# Shaping a nanobody against S-adenosylmethionine decarboxylase proenzyme

The surface this nanobody covered centred on a helix bearing leucines and a cysteine among charged and polar residues. Beside it lay a short loop and the edge of a strand with backbone groups available for hydrogen bonding. The target was S-adenosylmethionine decarboxylase proenzyme from Betaproteobacteria.

Target sequence: MQLAGQHCLLDVSGIDIEWAKDAVRIEALLREVAHAAGATIINSHFHTFGAGGGVTGVLLLAESHISIHTWPEHAYAALDIFMCGSHQIELALCLLKSKMQSDFININMINRGLPTNLN

Starting nanobody: QVQLQESGGGLVQPGGSLRLSCAASGGTLSDYIMSWVRQAPGEGREWVSSISKYDGSAFYADSVKGRFTIARDNVKNTLYLLMDSLKSDDTAVYYCAKLVIESNNNLVFHWGQGTQVTVSS

Modelled complex:
């Protein structure tokens, strides 16, 4: 199998409510995470749902991406991190755990790529 | 099973230097993303630095970048934090921490007992 990368799904609970409403602070954290993992940032788009709503957003990386959706009313965020094989996804996870106020982060890690025995 | 023990803390004047050590037993440090975190009185834990298990590259919080150096000695199975140009804001208990994915898929730090660093004139 030619491994294209790893895809990590994160369920984060007990997050800071004010952070969860703040697209600027959310984007800043995800940019730090991407840089630490060695990824090149191409573009981003983050949308704030008004009236105390959450944020949905994507950070586009060369050959990969990070996305997030927050629910301030549940103190919860869903993230996914897709990183190519040269990126350091565990360091990205370390920075998220270190910098993101949370009670729990639950993780599912999925290897992505073509099967090696297509012949 | 991996036990982490920090040492090397102490009282130091502003502008001074210290080297913290973290000895590991029951496992190999290079199998993990290793970090230093610190906690000042009445504060939450603050990430200080991490070292990649993949290529040994090091990462730092903005507050310590250019002043602190993280290093790993695989022969001695020991993690270090070299702290230069210390400031009063660096006063904290410093913990050596290992990033772990538990069997229930929770992402957590396992850390040692900590070593006190106090920067005062």
């Amino acid at each position: 199998m030619q491994l294209a990368g790893q895809h990590c799904l994160l369920d984060v609970s007990g997050i800071d409510i004010e952070w969860a409403k703040d697209a600027v602070r959310i984007e800043a954290l995800l940019r730090e995470v991407a840089h630490a993992a060695g990824a090149t940032i191409i573009n981003s788009h983050f949308h704030t749902f008004g009236a105390g709503g959450g944020v949905t957003g994507v950070l586009l990386l060369a050959e990969s991406h990070i996305s997030i959706h927050t629910w301030p009313e549940h103190a919860y965020a869903a993230l996914d991190i897709f990183m190519c094989g040269s990126h350091q996804i565990e360091l990205a996870l370390c920075l998220l755990k270190s910098k993101m106020q949370s009670d729990f982060i639950n993780i599912n890690m999925i290897n992505r790529g073509l099967p090696t025995n297509l012949n | 099973q991996v036990q982490l023990q920090e040492s090397g803390g102490g009282l130091v004047q502003p502008g001074g230097s210290l080297r913290l050590s973290c000895a590991a037993s029951g496992g190999t440090l290079s199998d993990y993303i290793m970090s230093w975190v610190r906690q000042a009185p009445g504060e939450g834990r603050e990430w200080v630095s991490s070292i990649s298990k993949y290529d040994g590259s090091a990462f730092y919080a903005d507050s310590v970048k250019g002043r602190f150096t993280i290093a790993r000695d695989n022969v001695k199975n020991t993690l270090y934090l070299l702290m230069d140009s210390l400031k009063s804001d660096d006063t904290a208990v410093y913990y050596c921490a290992k990033l772990v994915i538990e069997s229930n898929n929770n992402l957590v730090f396992h850390w040692g007992q900590g070593t006190q660093v106090t920067v005062s004139s």

All structures and outcomes described here were computed, not measured. Residues are numbered sequentially along each chain, rather than by an antibody scheme.

At the start, the nanobody's CDR1, CDR2 and framework W47 covered the target helix from E90 to K99, and binder K53 formed a salt bridge with target E90. CDR3 reached across the helix to pair with the target strand at I105 and I107. Each mutant was made from the incumbent, the best design so far, and compared with it.

## N105V + L107M

The CDR3 mutant N105V + L107M was predicted to bind more weakly than the start. Binder V105 lost the backbone pairing with target I107, while binder M107 kept its backbone bonds but no longer rested against that residue. Poorer seating along the strand may explain the result, though neither replacement was tested alone.

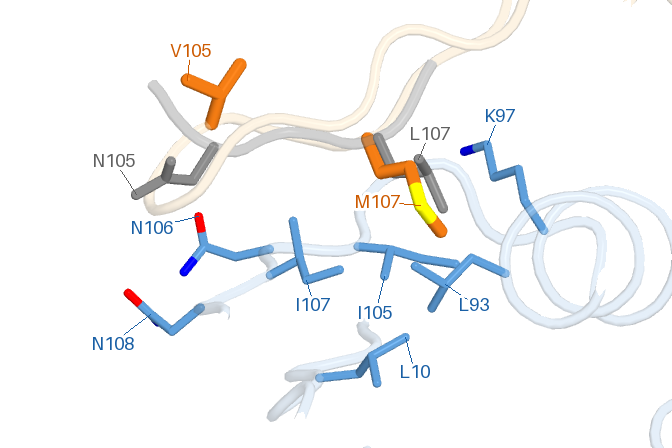
Binder N105V + L107M near target L93, K97 and I105 to N108, with old side chains gray, new ones orange and target residues blue. Only one of the repeated predictions is pictured each time, with dashes for its possible hydrogen bonds; a bond that most other predictions lack is treated as absent in the text.

## L107Q + F109Q

With L107Q + F109Q, the nanobody was far less likely to bind, by the model. Binder L107 had bridged target L93, I105 and I107, and binder F109 had covered target C94, K97 and S98. The mutant could not be placed reliably, so the cost of making this CDR3 patch polar was only inferred.

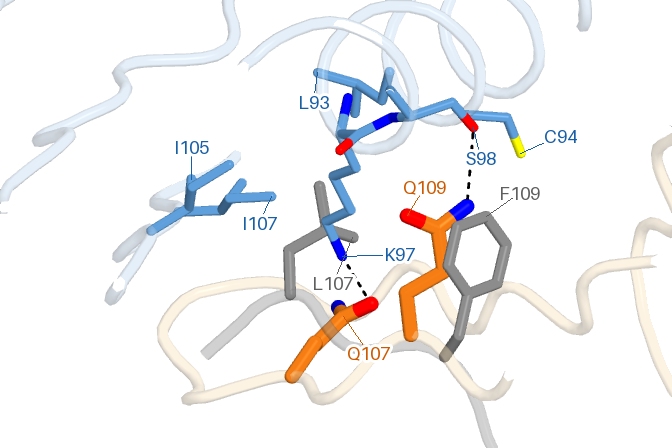
Binder L107Q + F109Q with target L93, C94, K97, S98, I105 and I107.

## F59I

The CDR2 replacement F59I was predicted to strengthen binding, and this mutant became the incumbent. Isoleucine touched target A36 and L91, just as phenylalanine had. Binder S52 gained contact with target L91, while binder W47 and Y54 lost some packing. The smaller, branched side chain perhaps fitted this nonpolar spot better.

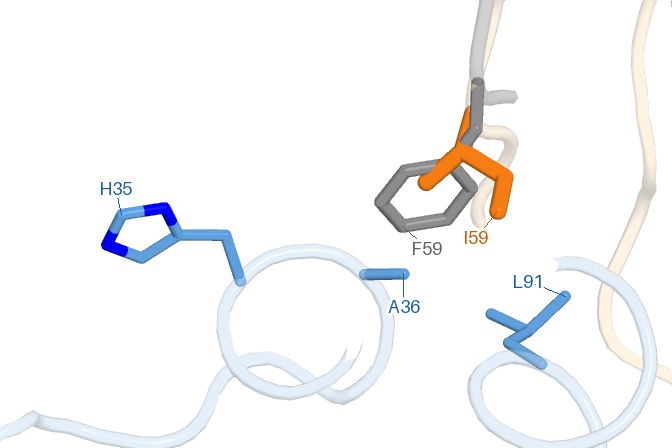
Binder F59I beside target H35, A36 and L91.

## I33V + Y54R

The mutant I33V + Y54R was expected to be a stronger binder, and both replacements were carried forward. In CDR1, valine preserved the contacts with target E90 and C94. In CDR2, arginine exchanged tyrosine's contact with target E90 for packing against target Q88 and hydrogen bonds to the backbone of target G85 and H87. Arginine's reach suits such a loop, but either replacement could have contributed.

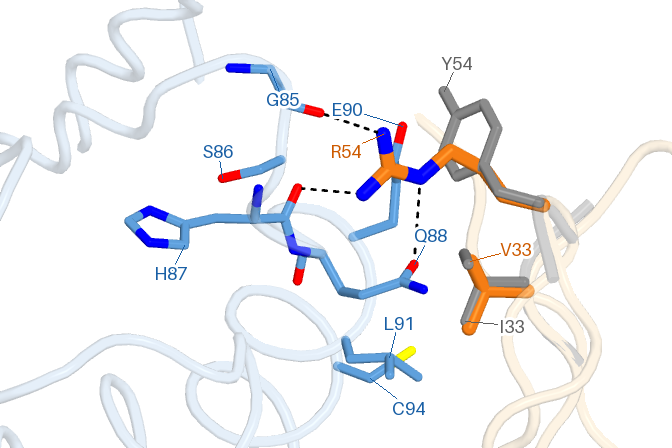
Binder I33V + Y54R with target G85 to Q88, E90, L91 and C94.

## N106R

Predicted binding was essentially unchanged by N106R, so the incumbent stayed. The CDR3 asparagine had only grazed target I105 and N106. Arginine reached target F104, but binder N104 lost its backbone hydrogen bond to target N106, possibly offsetting the gain.

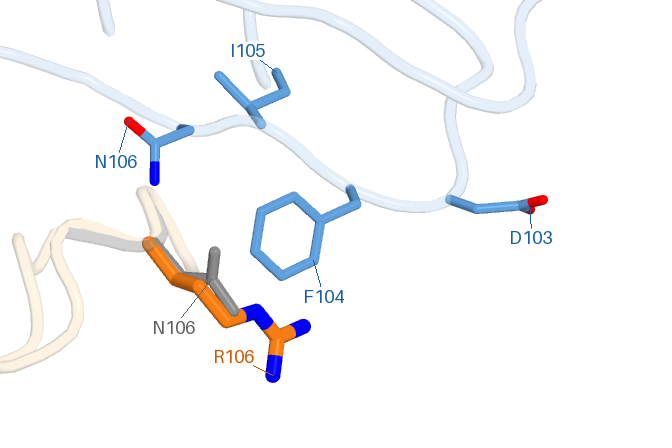
Binder N106R alongside target D103 to N106.

## D55S + S57G

Together, D55S + S57G were predicted to diminish binding. Both CDR2 residues had hydrogen-bonded to target Q88, and neither successor held a lasting contact. Binder R54 also lost its bond to target H87. Removing these bonds together, or loosening the loop with glycine, may have been responsible.

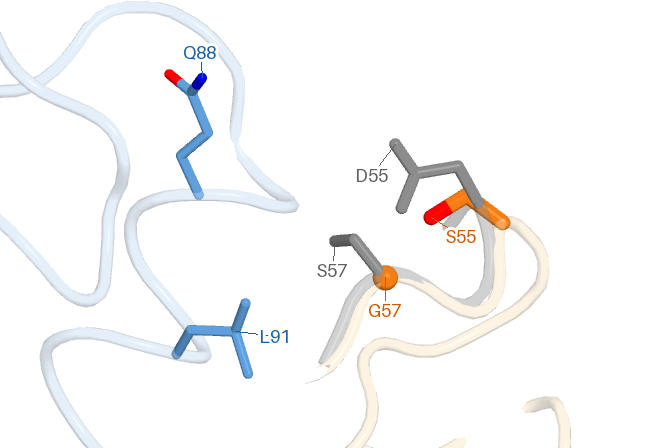
Binder D55S + S57G near target Q88 and L91.

## I59F

The reversal I59F was predicted to weaken binding greatly. Phenylalanine still met target A36 and L91, but binder S52 lost contact with target L91, and binder R45 lost a backbone hydrogen bond to target Q101. As before, the ring seemed to hinder the seating of its neighbours.

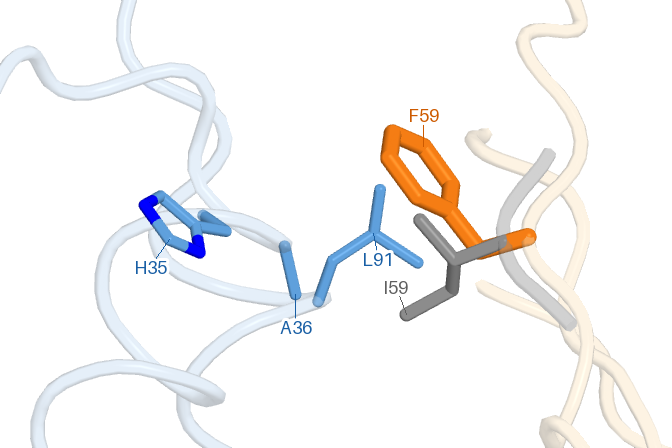
Binder I59F beside target H35, A36 and L91.

## I101L

The I101L mutant was expected to bind about as well as the incumbent and was not kept. In CDR3, isoleucine had lain against target I107 and M109, whereas leucine only brushed the former. New contacts elsewhere, including binder L107 with target I107, may have compensated.

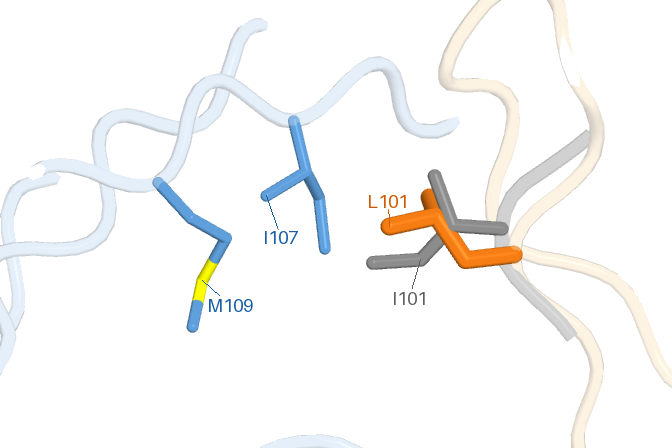
Binder I101L with target I107 and M109.

## V33I + F109I

Combining V33I + F109I gave what was expected to be a weaker binder. Binder residue 33 touched target E90 and C94 either way, while binder I109 kept target K97 and S98 but lost C94. The cost could have come from extra bulk in CDR1, the altered shape in CDR3, or both.

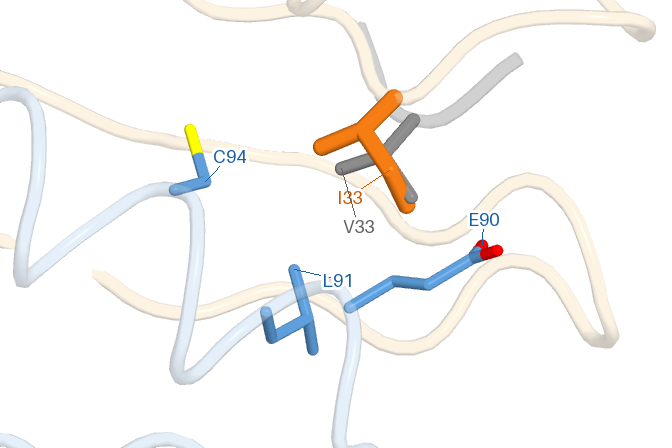
Binder V33I next to target E90, L91 and C94.

## S50Y + S52R

The CDR2 mutant S50Y + S52R was predicted to bind much more weakly. Where serine had scarcely reached the helix, binder Y50 met target L91, C94 and L95 and hydrogen-bonded to target S98. However, binder R52 lost serine's bond to target Q88, and binder W47 came away from target L95. The larger side chains probably crowded the interface, despite the contacts they added.

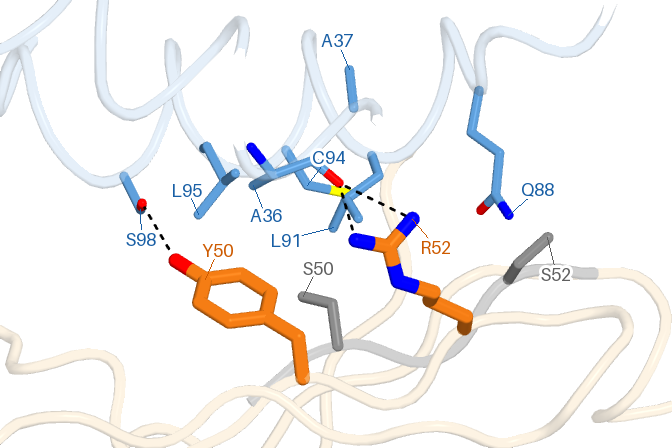
Binder S50Y + S52R among target A36, Q88, L91, C94, L95 and S98.

## S57T

S57T made little difference to predicted binding, and serine was retained. Threonine, with its extra methyl group, traded a hydrogen bond to target Q88 for contact with target L91. Binder R54 also lost its bonds to the target loop backbone, suggesting that these were dispensable or compensated.

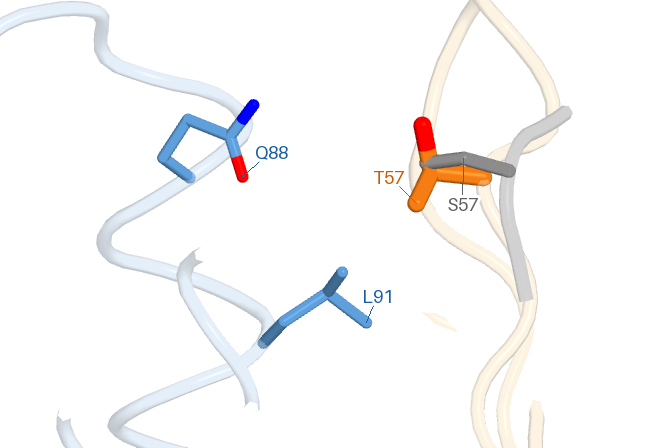
Binder S57T near target Q88 and L91.

## V33D + I59F

By the model, V33D + I59F was much less likely to bind. Aspartate gave up valine's contact with target C94 and set a negative charge near target E90, a likely repulsion. Binder F59 met target Q88 and L91 instead of A36 and L91. Since I59F alone had already been very costly, the aspartate's share remained unknown.

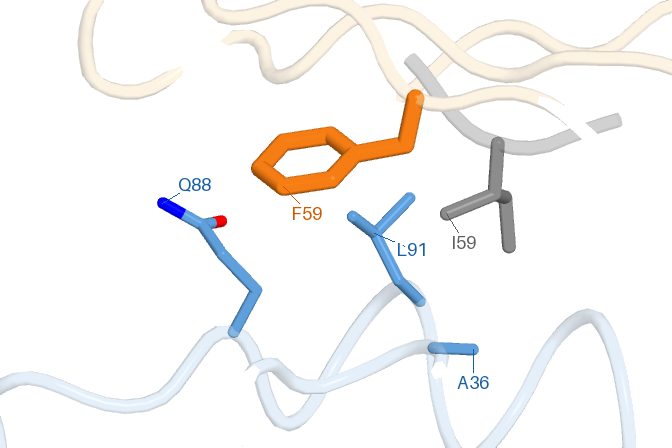
Binder I59F with target A36, Q88 and L91.

## S57V + L99F

The pair S57V + L99F was predicted to boost binding and produced the new incumbent. Valine swapped serine's bond to target Q88 for nonpolar contact with target L91. In CDR3, phenylalanine kept leucine's contacts with target L93 and C94 and extended to K97. Binder V33 and I59 also gained target L91 and L95, respectively, so fuller coverage of the helix was a plausible cause.

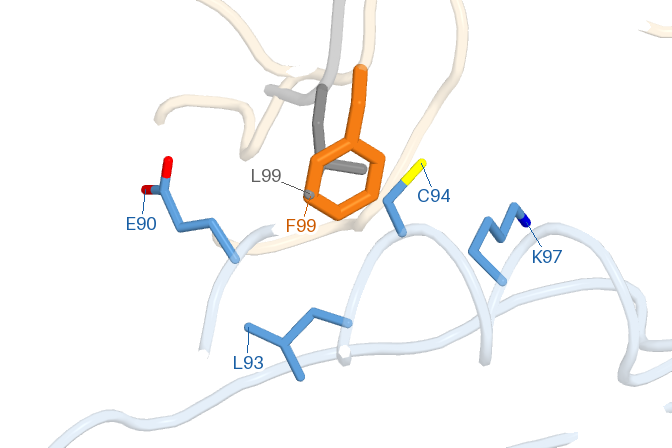
Binder L99F against target E90, L93, C94 and K97.

## F99V + I101F

F99V + I101F was predicted to diminish binding sharply. Binder V99 merely skimmed target C94, where the ring had spanned target L93, C94 and K97. Binder F101 settled against target I107 and M109 more fully than isoleucine had, but binder N104 and N105 lost strand contacts. A gap over the helix was a likely cause, although the new ring may also have disturbed CDR3.

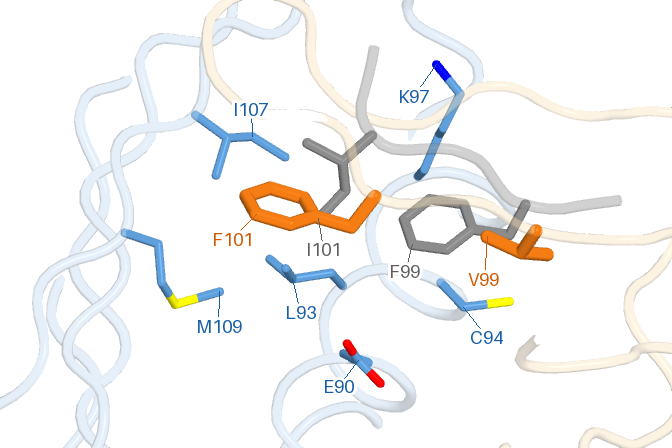
Binder F99V + I101F with target E90, L93, C94, K97, I107 and M109.

## I51F + N106F

The mutant I51F + N106F was predicted to bind no more tightly or weakly, and was set aside. Binder residue 51 in CDR2 hardly reached target L91 in either form. Binder F106 replaced a hydrogen bond to target N106 with packing along target F104 to N106, apparently an even exchange.

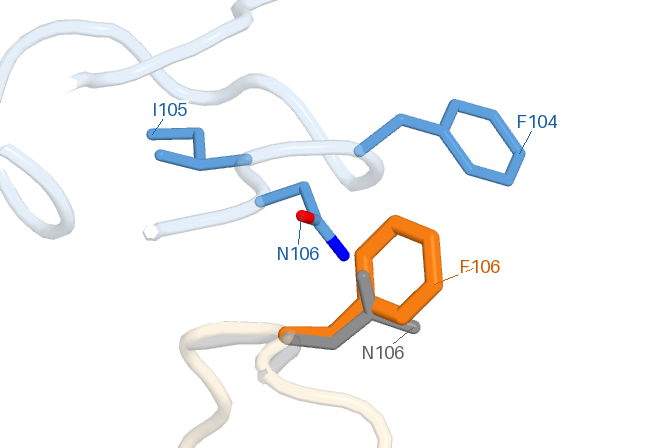
Binder N106F alongside target F104, I105 and N106.

## F109Q

On its own, F109Q left predicted binding about level, and the incumbent stood. Glutamine hydrogen-bonded to target S98 in place of the ring's contacts with target C94, K97 and S98. This tolerance pointed to L107Q as the main liability in L107Q + F109Q, although the surrounding design had since changed.

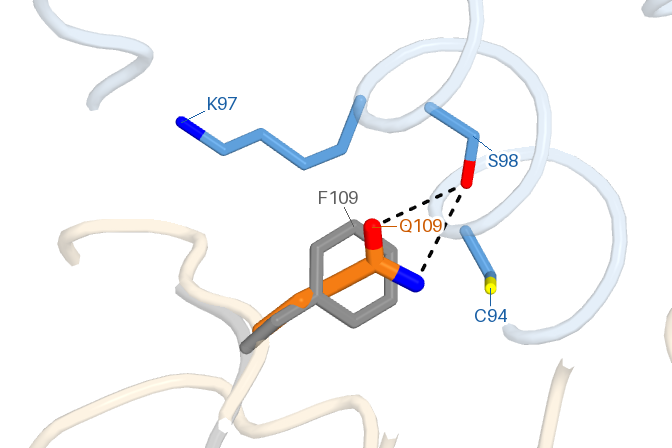
Binder F109Q near target C94, K97 and S98.

## I51V + D55I

Binding was expected to stay much the same with I51V + D55I, which was not adopted. Binder residue 51 remained marginal to target L91, and binder I55 lost aspartate's hydrogen bond to target Q88. That bond therefore seemed to contribute little here.

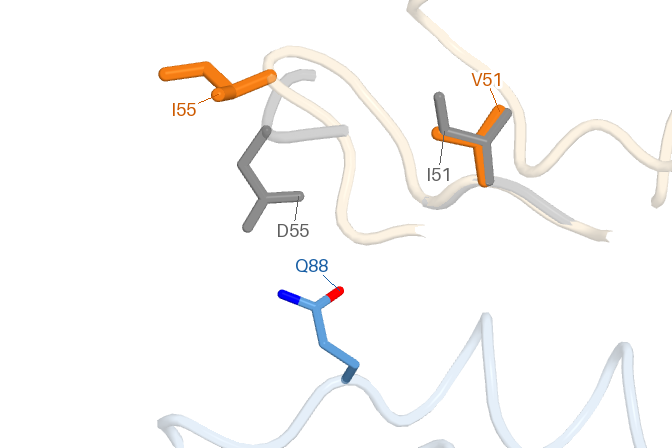
Binder I51V + D55I with target Q88.

## V57T + N106L

V57T + N106L was expected to be a comparable binder and did not displace the incumbent. Threonine kept valine's contact with target L91 and added a hydrogen bond to target Q88. Binder L106 leaned on target F104 and N106 instead of hydrogen-bonding to the latter. Both positions appeared to allow some choice of chemistry.

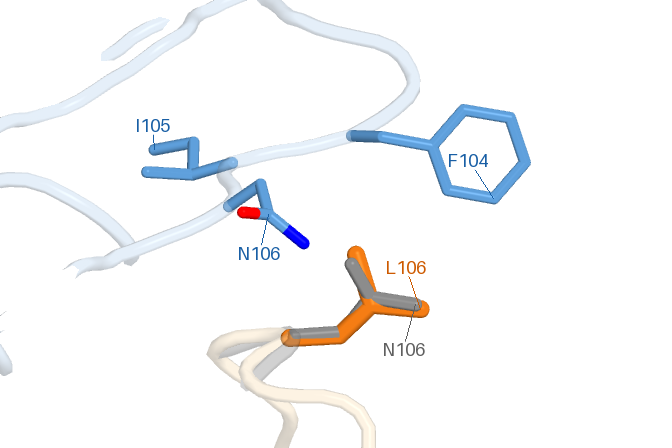
Binder N106L beside target F104, I105 and N106.

## The best design: I33V + Y54R + S57V + F59I + L99F

The best design overall was the incumbent established by S57V + L99F. It was predicted to bind far more tightly than the start, and its interface was modelled with confidence.

Final nanobody: QVQLQESGGGLVQPGGSLRLSCAASGGTLSDYVMSWVRQAPGEGREWVSSISKRDGVAIYADSVKGRFTIARDNVKNTLYLLMDSLKSDDTAVYYCAKFVIESNNNLVFHWGQGTQVTVSS

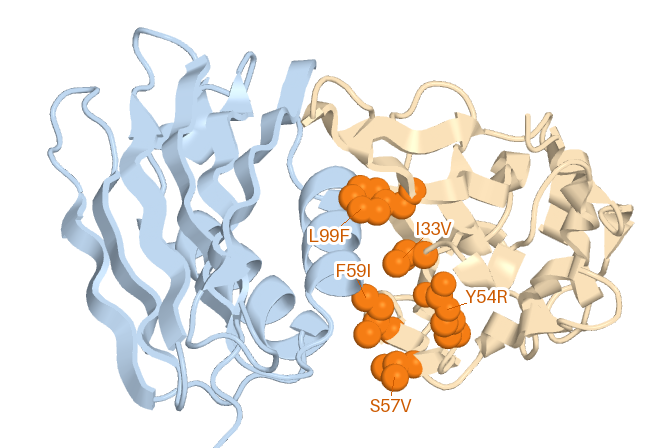
The whole final complex, with the target pale blue, the binder pale orange and side chains that differ from the start as orange spheres.

## What this target wants from a binder

The predictions favored nonpolar side chains of carefully matched size over the target helix. Compact, branched binder residues V33, V57 and I59 surrounded target L91, with isoleucine over phenylalanine at 59 the best isolated preference. Binder F99 spanned target L93, C94 and K97, and framework W47 covered target L95, S98 and K99. Binder K53 supplied a positive charge opposite target E90, though neither it nor W47 was varied.

Along the target strand, the favored designs kept backbone pairing through binder N105 and L107, with leucine adding hydrophobic contact. Binder positions 51, 55 and 106 were more permissive, 57 accepted threonine, and 109 accepted glutamine. Binder R54 arrived in a favorable pair, but its loop bonds did not persist in the final interface.

The predictions argued against phenylalanine at binder position 59. On the less direct evidence of paired replacements, they also disfavored bulk at 50 and 52, a negative charge at 33, glycine at 57, a small side chain at 99 and a polar one at 107.